An arginine on a target helix sits in the middle of this site, with a glutamate next to it, a cluster of leucines close by and a strand running alongside. The target is an antibiotic biosynthesis monooxygenase from Hyphomicrobiales, and the binder is a helical minibinder of 85 residues. All structures and outcomes here are computed, not measured.

Target sequence: MPKFANVVTIEVAPGRRDQVVALLAAHKARLKSEPGTLQFEVLLPKDDDTKVLSFEMYRDAAAFEVHLNGASLAQLREETAGMVMKLHGVHCAVVD

Starting binder: GKEEMVELFEEIVDNLLSGDRENALFMAHRFVHELFKQGLTGKLYEIVEEVMKKRGVSEEQKEKVKKLVEEIEELIKRYEEKEKQ

Predicted starting complex, target first:
Amino acid sequence: MPKFANVVTIEVAPGRRDQVVALLAAHKARLKSEPGTLQFEVLLPKDDDTKVLSFEMYRDAAAFEVHLNGASLAQLREETAGMVMKLHGVHCAVVD
Amino acid sequence: GKEEMVELFEEIVDNLLSGDRENALFMAHRFVHELFKQGLTGKLYEIVEEVMKKRGVSEEQKEKVKKLVEEIEELIKRYEEKEKQ
């Protein structure tokens, strides 16, 4: 099964980026117990403080579906409800 | 106001039906947060009916939207419990 990558751009509400980053960091820590989630990185665009990015790597597409339905992401959605305006993920195959 | 919430819910439905479930679920939480902030939690079904009438959907699509609305109802209940604490 090919690895599945998801490159996410998260638009944050004014003044909320630091809080969203903290919540994403906590989410990342919880993902250590989600074995199909191979990597999760929180990235800050150097010249755009309205955005946070995540780089995500999953064992395969099925593992990504598990992550989407997982308890940690559900918690993140609830915690960020007043802070995330929208997001967009680009689903990628990994080139070896 | 209610018009703003209709527009937000329509956007959520559009994302859900185009397959962007990831964004749809995050926006559903934003929608619930805004309903509470504006005192409009009692208007959920009015908002849903307006969007469904305006947009038109297939029977298969109606089932997806029904599941989303059920999830939003559960979120509203969960947020109401937090307000009591």

Helix 2 of the binder makes most of the starting contacts. Its Phe26 lies against target Leu73, Leu76, Arg77 and Leu87, its Arg21 pairs with target Glu65, and its Asn23 and Arg30 hydrogen-bond to the backbone of the target strand. From helix 4, binder Arg78, Tyr79 and Lys82 gather around target Glu78. Each trial makes substitutions in the baseline, the best binder so far.

Trial 1. For the H29Y+H33Y variant, predicted binding is about the same as for the starting design. On helix 2, binder Tyr29 keeps the histidine's contacts with target Arg77 and Glu78 but loses Ala81, while binder Tyr33 covers target Ala81 and Gly82 as before. The larger rings find no new partners, and the baseline stays.

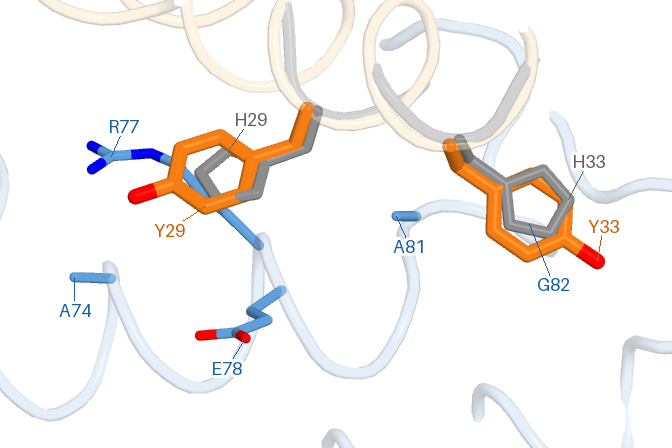
H29Y+H33Y beside target Arg77, Glu78, Ala81 and Gly82, with old side chains gray, new ones orange and target residues blue. These views use one predicted model apiece and draw its polar contacts as dashes; the text goes by what most predictions agree on, which may be fewer bonds.

Trial 2. The short version for N23T+K82A: worse predicted binding. Binder Thr23 preserves the hydrogen bond to the backbone of target Leu87 but no longer rests against Lys86. Binder Ala82 gives up the lysine's salt bridge to target Glu78 and puts no steady contact in its place. Either loss could explain the decline, and neither substitution is kept.

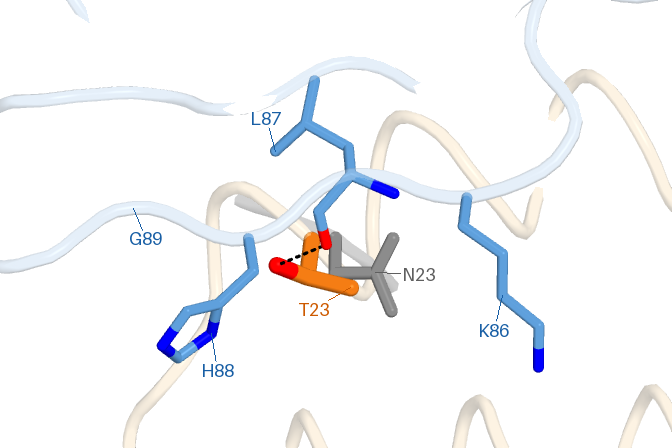
N23T beside target Lys86, Leu87, His88 and Gly89.

Trial 3. Following E22N+N23A, modelled binding to the target is enhanced. Binder Glu22 hydrogen-bonds to target Asn6 and touches Leu68 and Leu87, but holds its negative charge near target Glu56. The neutral Asn22 stays against target Leu68 and hydrogen-bonds to Arg77 instead. Binder Ala23 still touches target Leu87, though without the backbone hydrogen bond or the Lys86 contact. Elsewhere, binder Asp20 gains a hydrogen bond to the backbone of target Gly89, and binder Met27 reaches target Met85. Relief of charge repulsion is a plausible cause, but the two substitutions are not separated. Both enter the baseline.

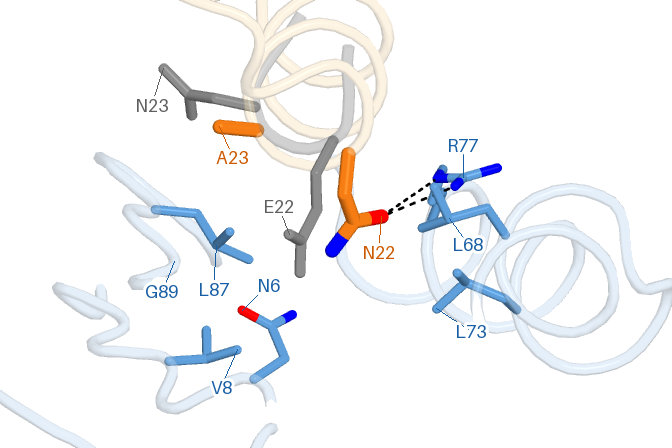
E22N+N23A among target Asn6, Leu68, Arg77, Leu87 and Gly89.

Trial 4. With D20N+N22S+R30Y in place, the binder is predicted to underperform the baseline. Binder Asn20 keeps the bond to target Gly89, but the short Ser22 loses the bond to target Arg77 and only grazes Leu68 and Leu73. Binder Tyr30 lies over target Gly82, Val84 and Met85 without the arginine's hydrogen bond to the Met85 backbone. Binder Phe26 gains target Val84, while binder Met27 and Lys82 lose their interactions with target Met85 and Glu78, respectively. The added packing apparently does not repay these losses, and the set is dropped.

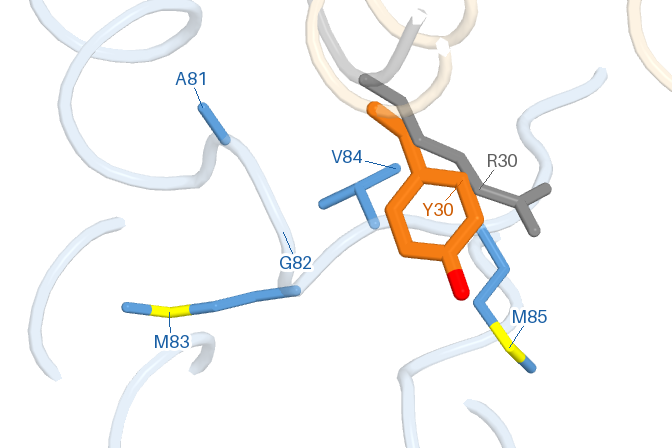
R30Y beside target Gly82, Val84 and Met85.

Trial 5. Binding is evaluated for E11D+N22E, which is predicted to hurt it. On helix 1, binder Glu11 forms a salt bridge with target Lys86 in the baseline, and the shorter aspartate hardly reaches that lysine. Binder Glu22 trades the hydrogen bond to target Arg77 for one to Asn6 and again sits near Glu56. This fits the idea of repulsion between the acids, although the lost bridge may contribute. The baseline stands.

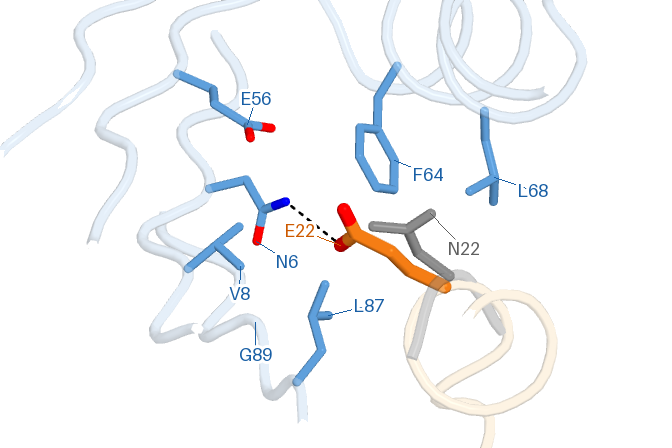
N22E among target Asn6, Glu56, Leu68 and Leu87.

Trial 6. If the binder is given S18E+H33Y, it is expected to bind much as before. Binder position 18 has no lasting contact with the target as either residue, and Tyr33 again takes over the histidine's place on target Ala81 and Gly82. The salt bridge from binder Glu11 to target Lys86 disappears at no evident cost, suggesting that it adds little. Neither substitution is carried forward.

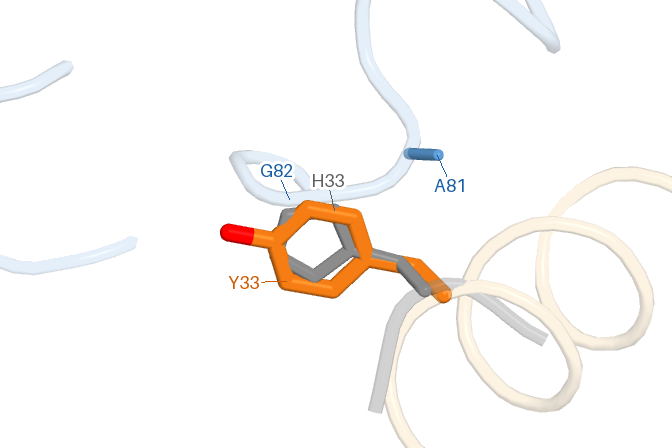
H33Y beside target Ala81 and Gly82.

Trial 7. For the E11R+N22K variant, the modelled interface binds worse. Binder Arg11 puts a positive charge near target Lys86, turning an attractive pair into a repulsive one. Binder Lys22 forms a salt bridge with target Glu56 and lies along Leu68 and Leu73, but loses the hydrogen bond to Arg77. The new bridge is not enough to carry the pair. The cost may come from the like charges, from drawing a lysine out of water among leucines, or from both, and the baseline is unchanged.

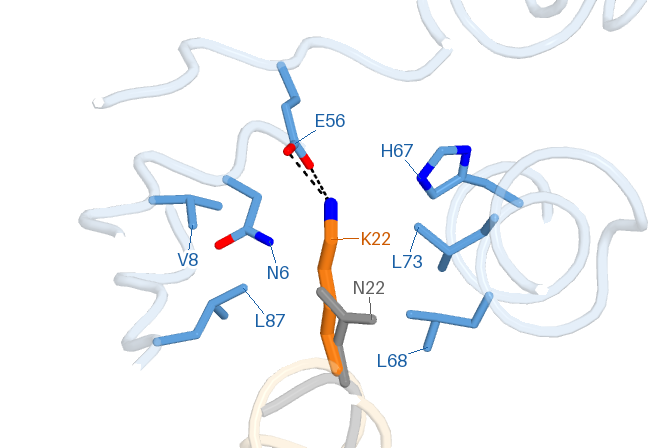
N22K among target Glu56, Leu68 and Leu73.

Trial 8. The short version for E11Q+K82R: likely no change in computed binding. Binder Gln11 only brushes target Lys86, so that salt bridge is gone. Binder Arg82 keeps the bridge to target Glu78 and also lies against its side chain. Unless the two effects cancel, the charge on binder Glu11 looks dispensable. The baseline keeps Glu11 and Lys82.

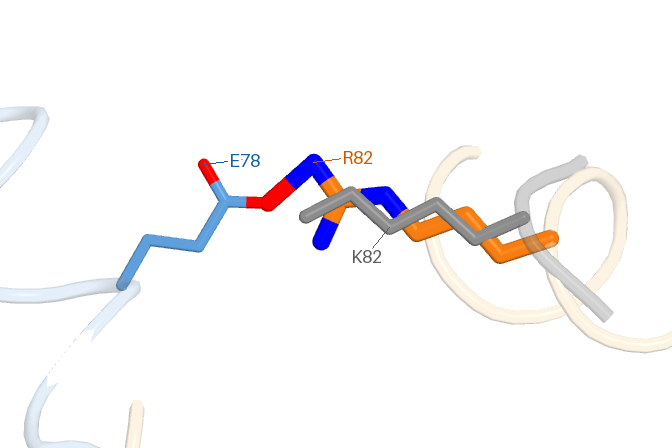
K82R beside target Glu78.

Trial 9. Following E11Q+D20G, predicted binding is reduced. Binder Gln11 has no steady partner, and Gly20, in the loop before helix 2, loses the hydrogen bond to the backbone of target Gly89. A new contact between binder Phe26 and target Val84 does not compensate. Since E11Q is tolerated in trial 8, suspicion falls on the glycine, which may both release the loop and make it more flexible. The pair is set aside.

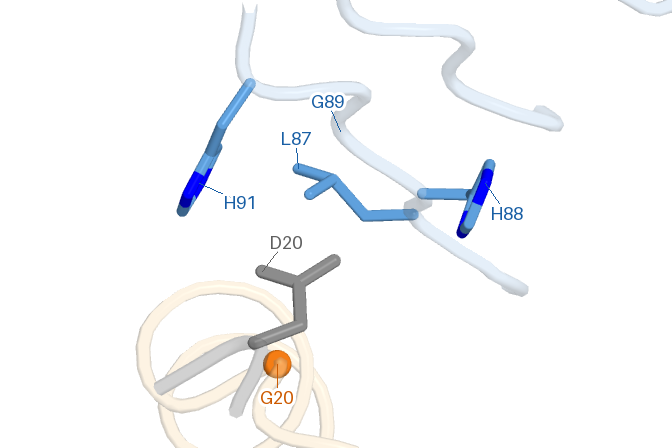
D20G beside target Leu87, His88, Gly89 and His91.

Trial 10. With D20F+R21L+F26L in place, the binder falls far below the baseline in predicted binding. Binder Phe20 leans on target His91 instead of bonding to Gly89. Binder Leu21 loses everything the arginine supplies: a salt bridge to target Glu65, a hydrogen bond to Asn69 and packing against Leu68. Binder Leu26 touches target Val84 and Leu87 but no longer reaches Leu73, Leu76 or Arg77 on the helix. Hydrophobic character alone seems a poor replacement for these specific fits, though the loss cannot be divided among the three. None is kept.

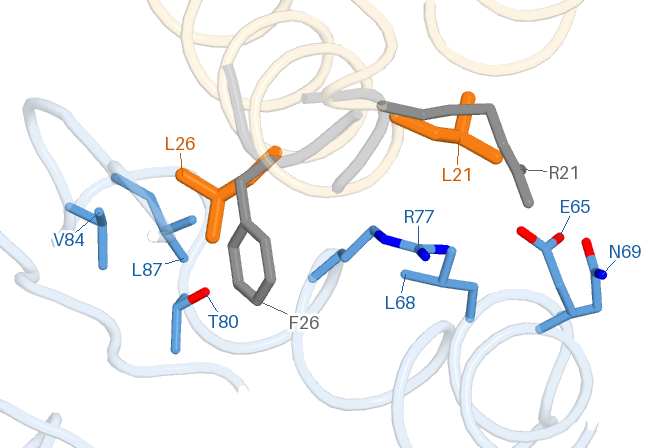
R21L+F26L with target Glu65, Leu68, Asn69, Arg77, Val84 and Leu87.

Trial 11. Binding is evaluated for D20S+R30K+R78F, which hurts it severely in the prediction. Binder Ser20 lets go of target Gly89. Binder Lys30 retains a positive charge but loses the backbone hydrogen bond to target Met85, only skimming that residue, Ala81 and Val84. Binder Phe78 rests on target Glu78 but cannot form the arginine's salt bridge. Losing polar links across the whole site probably explains the size of the drop, and the baseline stays.

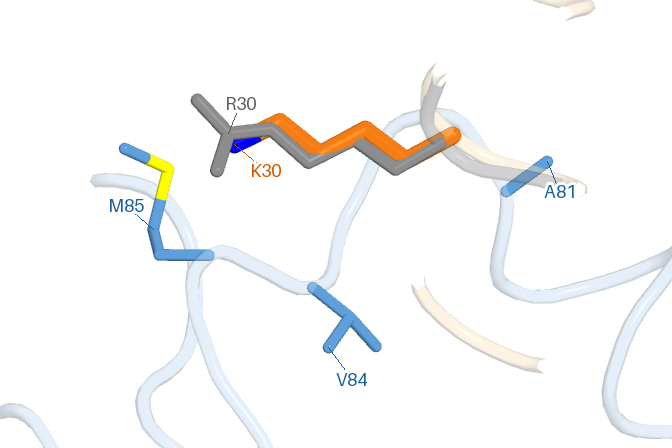
R30K beside target Ala81, Val84 and Met85.

Trial 12. If the binder is given E11D+F26I+Y79R, it is expected to bind the target worse. Binder Ile26 keeps target Arg77 and Leu87 and adds Val84, but loses Leu73 and Leu76. As with leucine, the smaller aliphatic side chain seems unable to span the patch that the ring covers. Binder Asp11 and Arg79 also lose hold of target Lys86 and Glu78, respectively, so the ring may be only part of the explanation. All three are discarded.

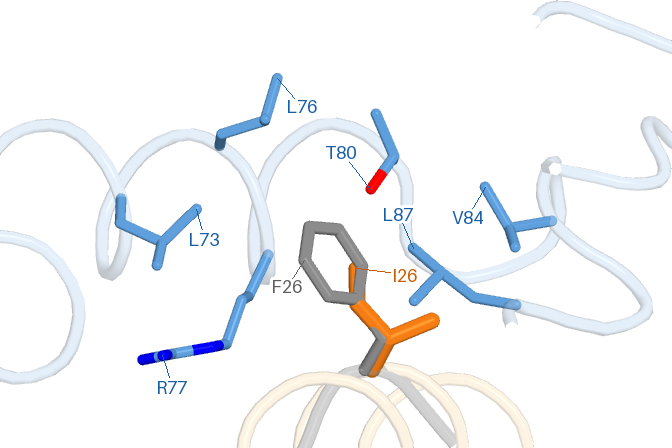
F26I among target Leu73, Leu76, Arg77, Val84 and Leu87.

Trial 13. For the F36V+E71K+K82L variant, the interface is predicted to bind better. Binder Leu82 packs against target Glu78 in place of the lysine's salt bridge, while binder Arg78 still pairs with that acid. Binder positions 36 and 71 make no steady target contact before or after. Binder Tyr79 takes up target Ala81 as binder His29 leaves it, and binder Glu11 now touches target Lys86 without a salt bridge. Packing may serve better than a second positive charge beside target Glu78, but the contacts do not clearly explain the gain, and the other two substitutions could act through the binder's fold. All three enter the baseline.

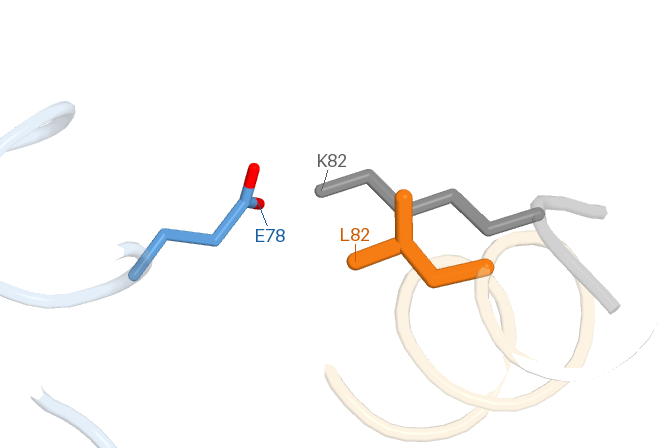
K82L beside target Glu78.

Trial 14. The short version for R21E+F26R: far worse predicted binding. The variant cannot be placed reliably on the target, so its contacts are unknown. Judging from the baseline, binder Glu21 would face target Glu65 with a like charge, and binder Arg26 would push a positive group among the target's leucines, next to Arg77. Either could disrupt docking, and the baseline stands.

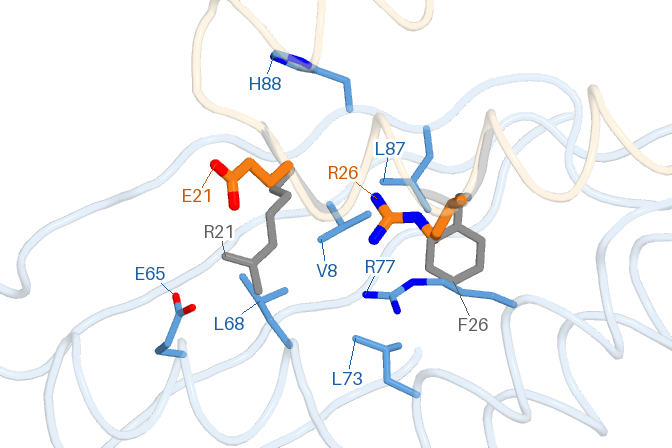
R21E+F26R laid onto the earlier design's pose, with target Glu65, Leu68, Leu73, Arg77 and Leu87.

Trial 15. Following A23T+M27L, computed binding is reduced. Binder Thr23 touches target Leu87 just as alanine does, with no new partner for its hydroxyl. Binder Met27 lies along target Val84, Met85 and Lys86, whereas the branched Leu27 scarcely reaches the last two. Binder Tyr79 regains target Glu78, and binder Glu11 leaves target Lys86. Lost reach along the strand is a reasonable explanation, but Thr23 also appears in the decline of trial 2 and may share the responsibility. Neither is kept.

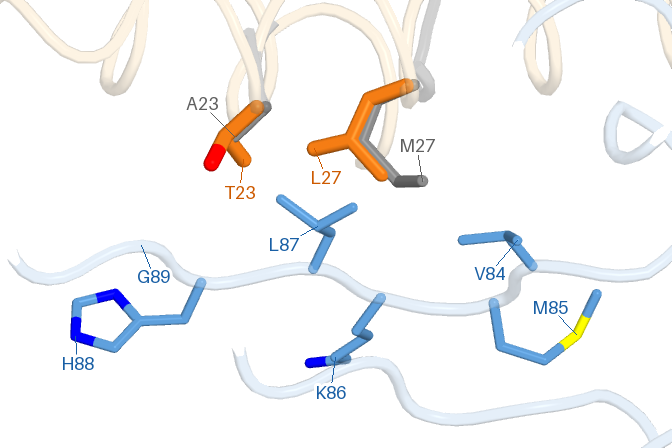
A23T+M27L along target Val84, Met85, Lys86 and Leu87.

Trial 16. With N22Q+Y79Q in place, the binder is predicted to underperform the baseline by a wide margin. One methylene longer than asparagine, binder Gln22 sits as the glutamate does, bonding to target Asn6 and touching Leu68 and Leu87, without the bond to Arg77. Binder Gln79 loses the tyrosine's contact with target Ala81. Binder His29 returns to that alanine and binder Asp20 bonds to target His88, but these do not rescue the variant. Glutamine is neutral, so length may matter at binder position 22 as well as charge, although the missing tyrosine confounds that reading. The pair is dropped.

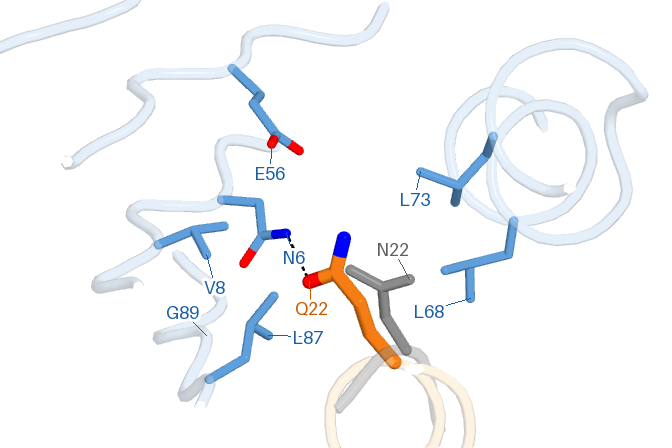
N22Q among target Asn6, Glu56, Leu68 and Leu87.

Trial 17. Binding is evaluated for R21W+R30I+L82K, which is predicted to hurt it greatly. Binder Trp21 finds no stable contact to replace those with target Glu65, Leu68 and Asn69. Binder Ile30 touches target Val84 but has no side-chain donor for the Met85 backbone, and the restored binder Lys82 hardly meets target Glu78. Binder Asp20, Ala23 and Met27 also lose their contacts with target Gly89, Leu87 and Met85, respectively, although binder Glu11 regains its salt bridge. The two arginines may therefore help seat the whole helix. The baseline is unchanged.

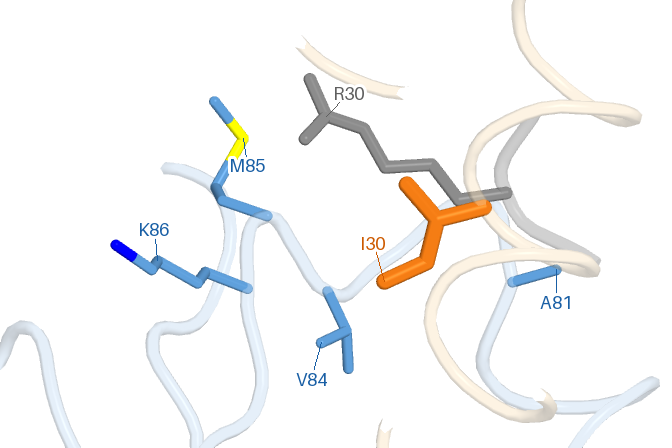
R30I beside target Ala81, Val84, Met85 and Lys86.

Trial 18. If the binder is given E11D+I12V, it is expected to bind about as well as the baseline. Binder Asp11 has only a faint contact with target Lys86, and binder position 12 has no steady partner as either isoleucine or valine. This tolerance points toward the companions of E11D as the causes of the declines in trials 5 and 12, though the baseline differs. Neither substitution is adopted.

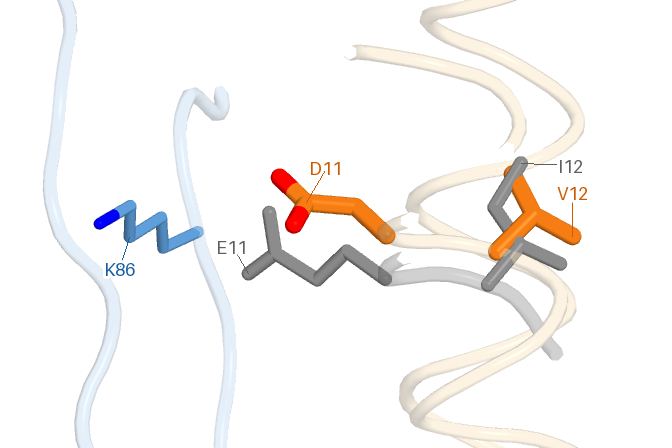
E11D+I12V with target Lys86.

The best design overall comes from trial 13 and carries E22N+N23A+F36V+E71K+K82L. It is predicted to bind better than the starting design, and its interface is modelled with confidence.

Final binder: GKEEMVELFEEIVDNLLSGDRNAALFMAHRFVHELVKQGLTGKLYEIVEEVMKKRGVSEEQKEKVKKLVEKIEELIKRYEELEKQ

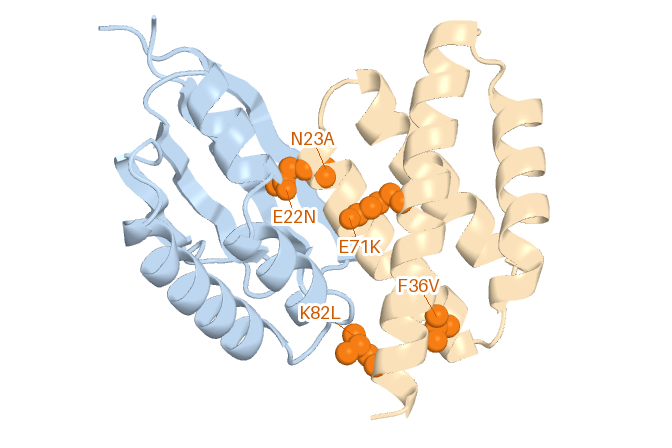
The final complex, with the target pale blue, the binder pale orange and side chains that differ from the start as orange spheres.

The predictions favor a binder helix that bridges the target's helix and strand, with an aromatic ring in the middle and polar links at either end. Binder Phe26 spans target Leu73, Leu76, Arg77 and Leu87. Binder Arg21 meets target Glu65 and Asn69, while binder Asp20 and Arg30 hydrogen-bond to the target backbone at Gly89 and Met85. Every variant that replaces one of these fares worse, though always with other substitutions present.

At binder position 22, the predictions favor a short, neutral amide that reaches target Arg77. Along the strand, they favor a small binder Ala23 and a long, flexible Met27. Near target Glu78 and Ala81, the preferred arrangement is a salt bridge from binder Arg78 with packing from Tyr79 and Leu82. Binder position 33 accepts histidine or tyrosine, and the salt bridge from position 11 appears optional. The changes to avoid are an acid near target Glu56 or Glu65, a smaller or charged replacement for binder Phe26, and hydrophobic side chains in place of the binder's interface arginines.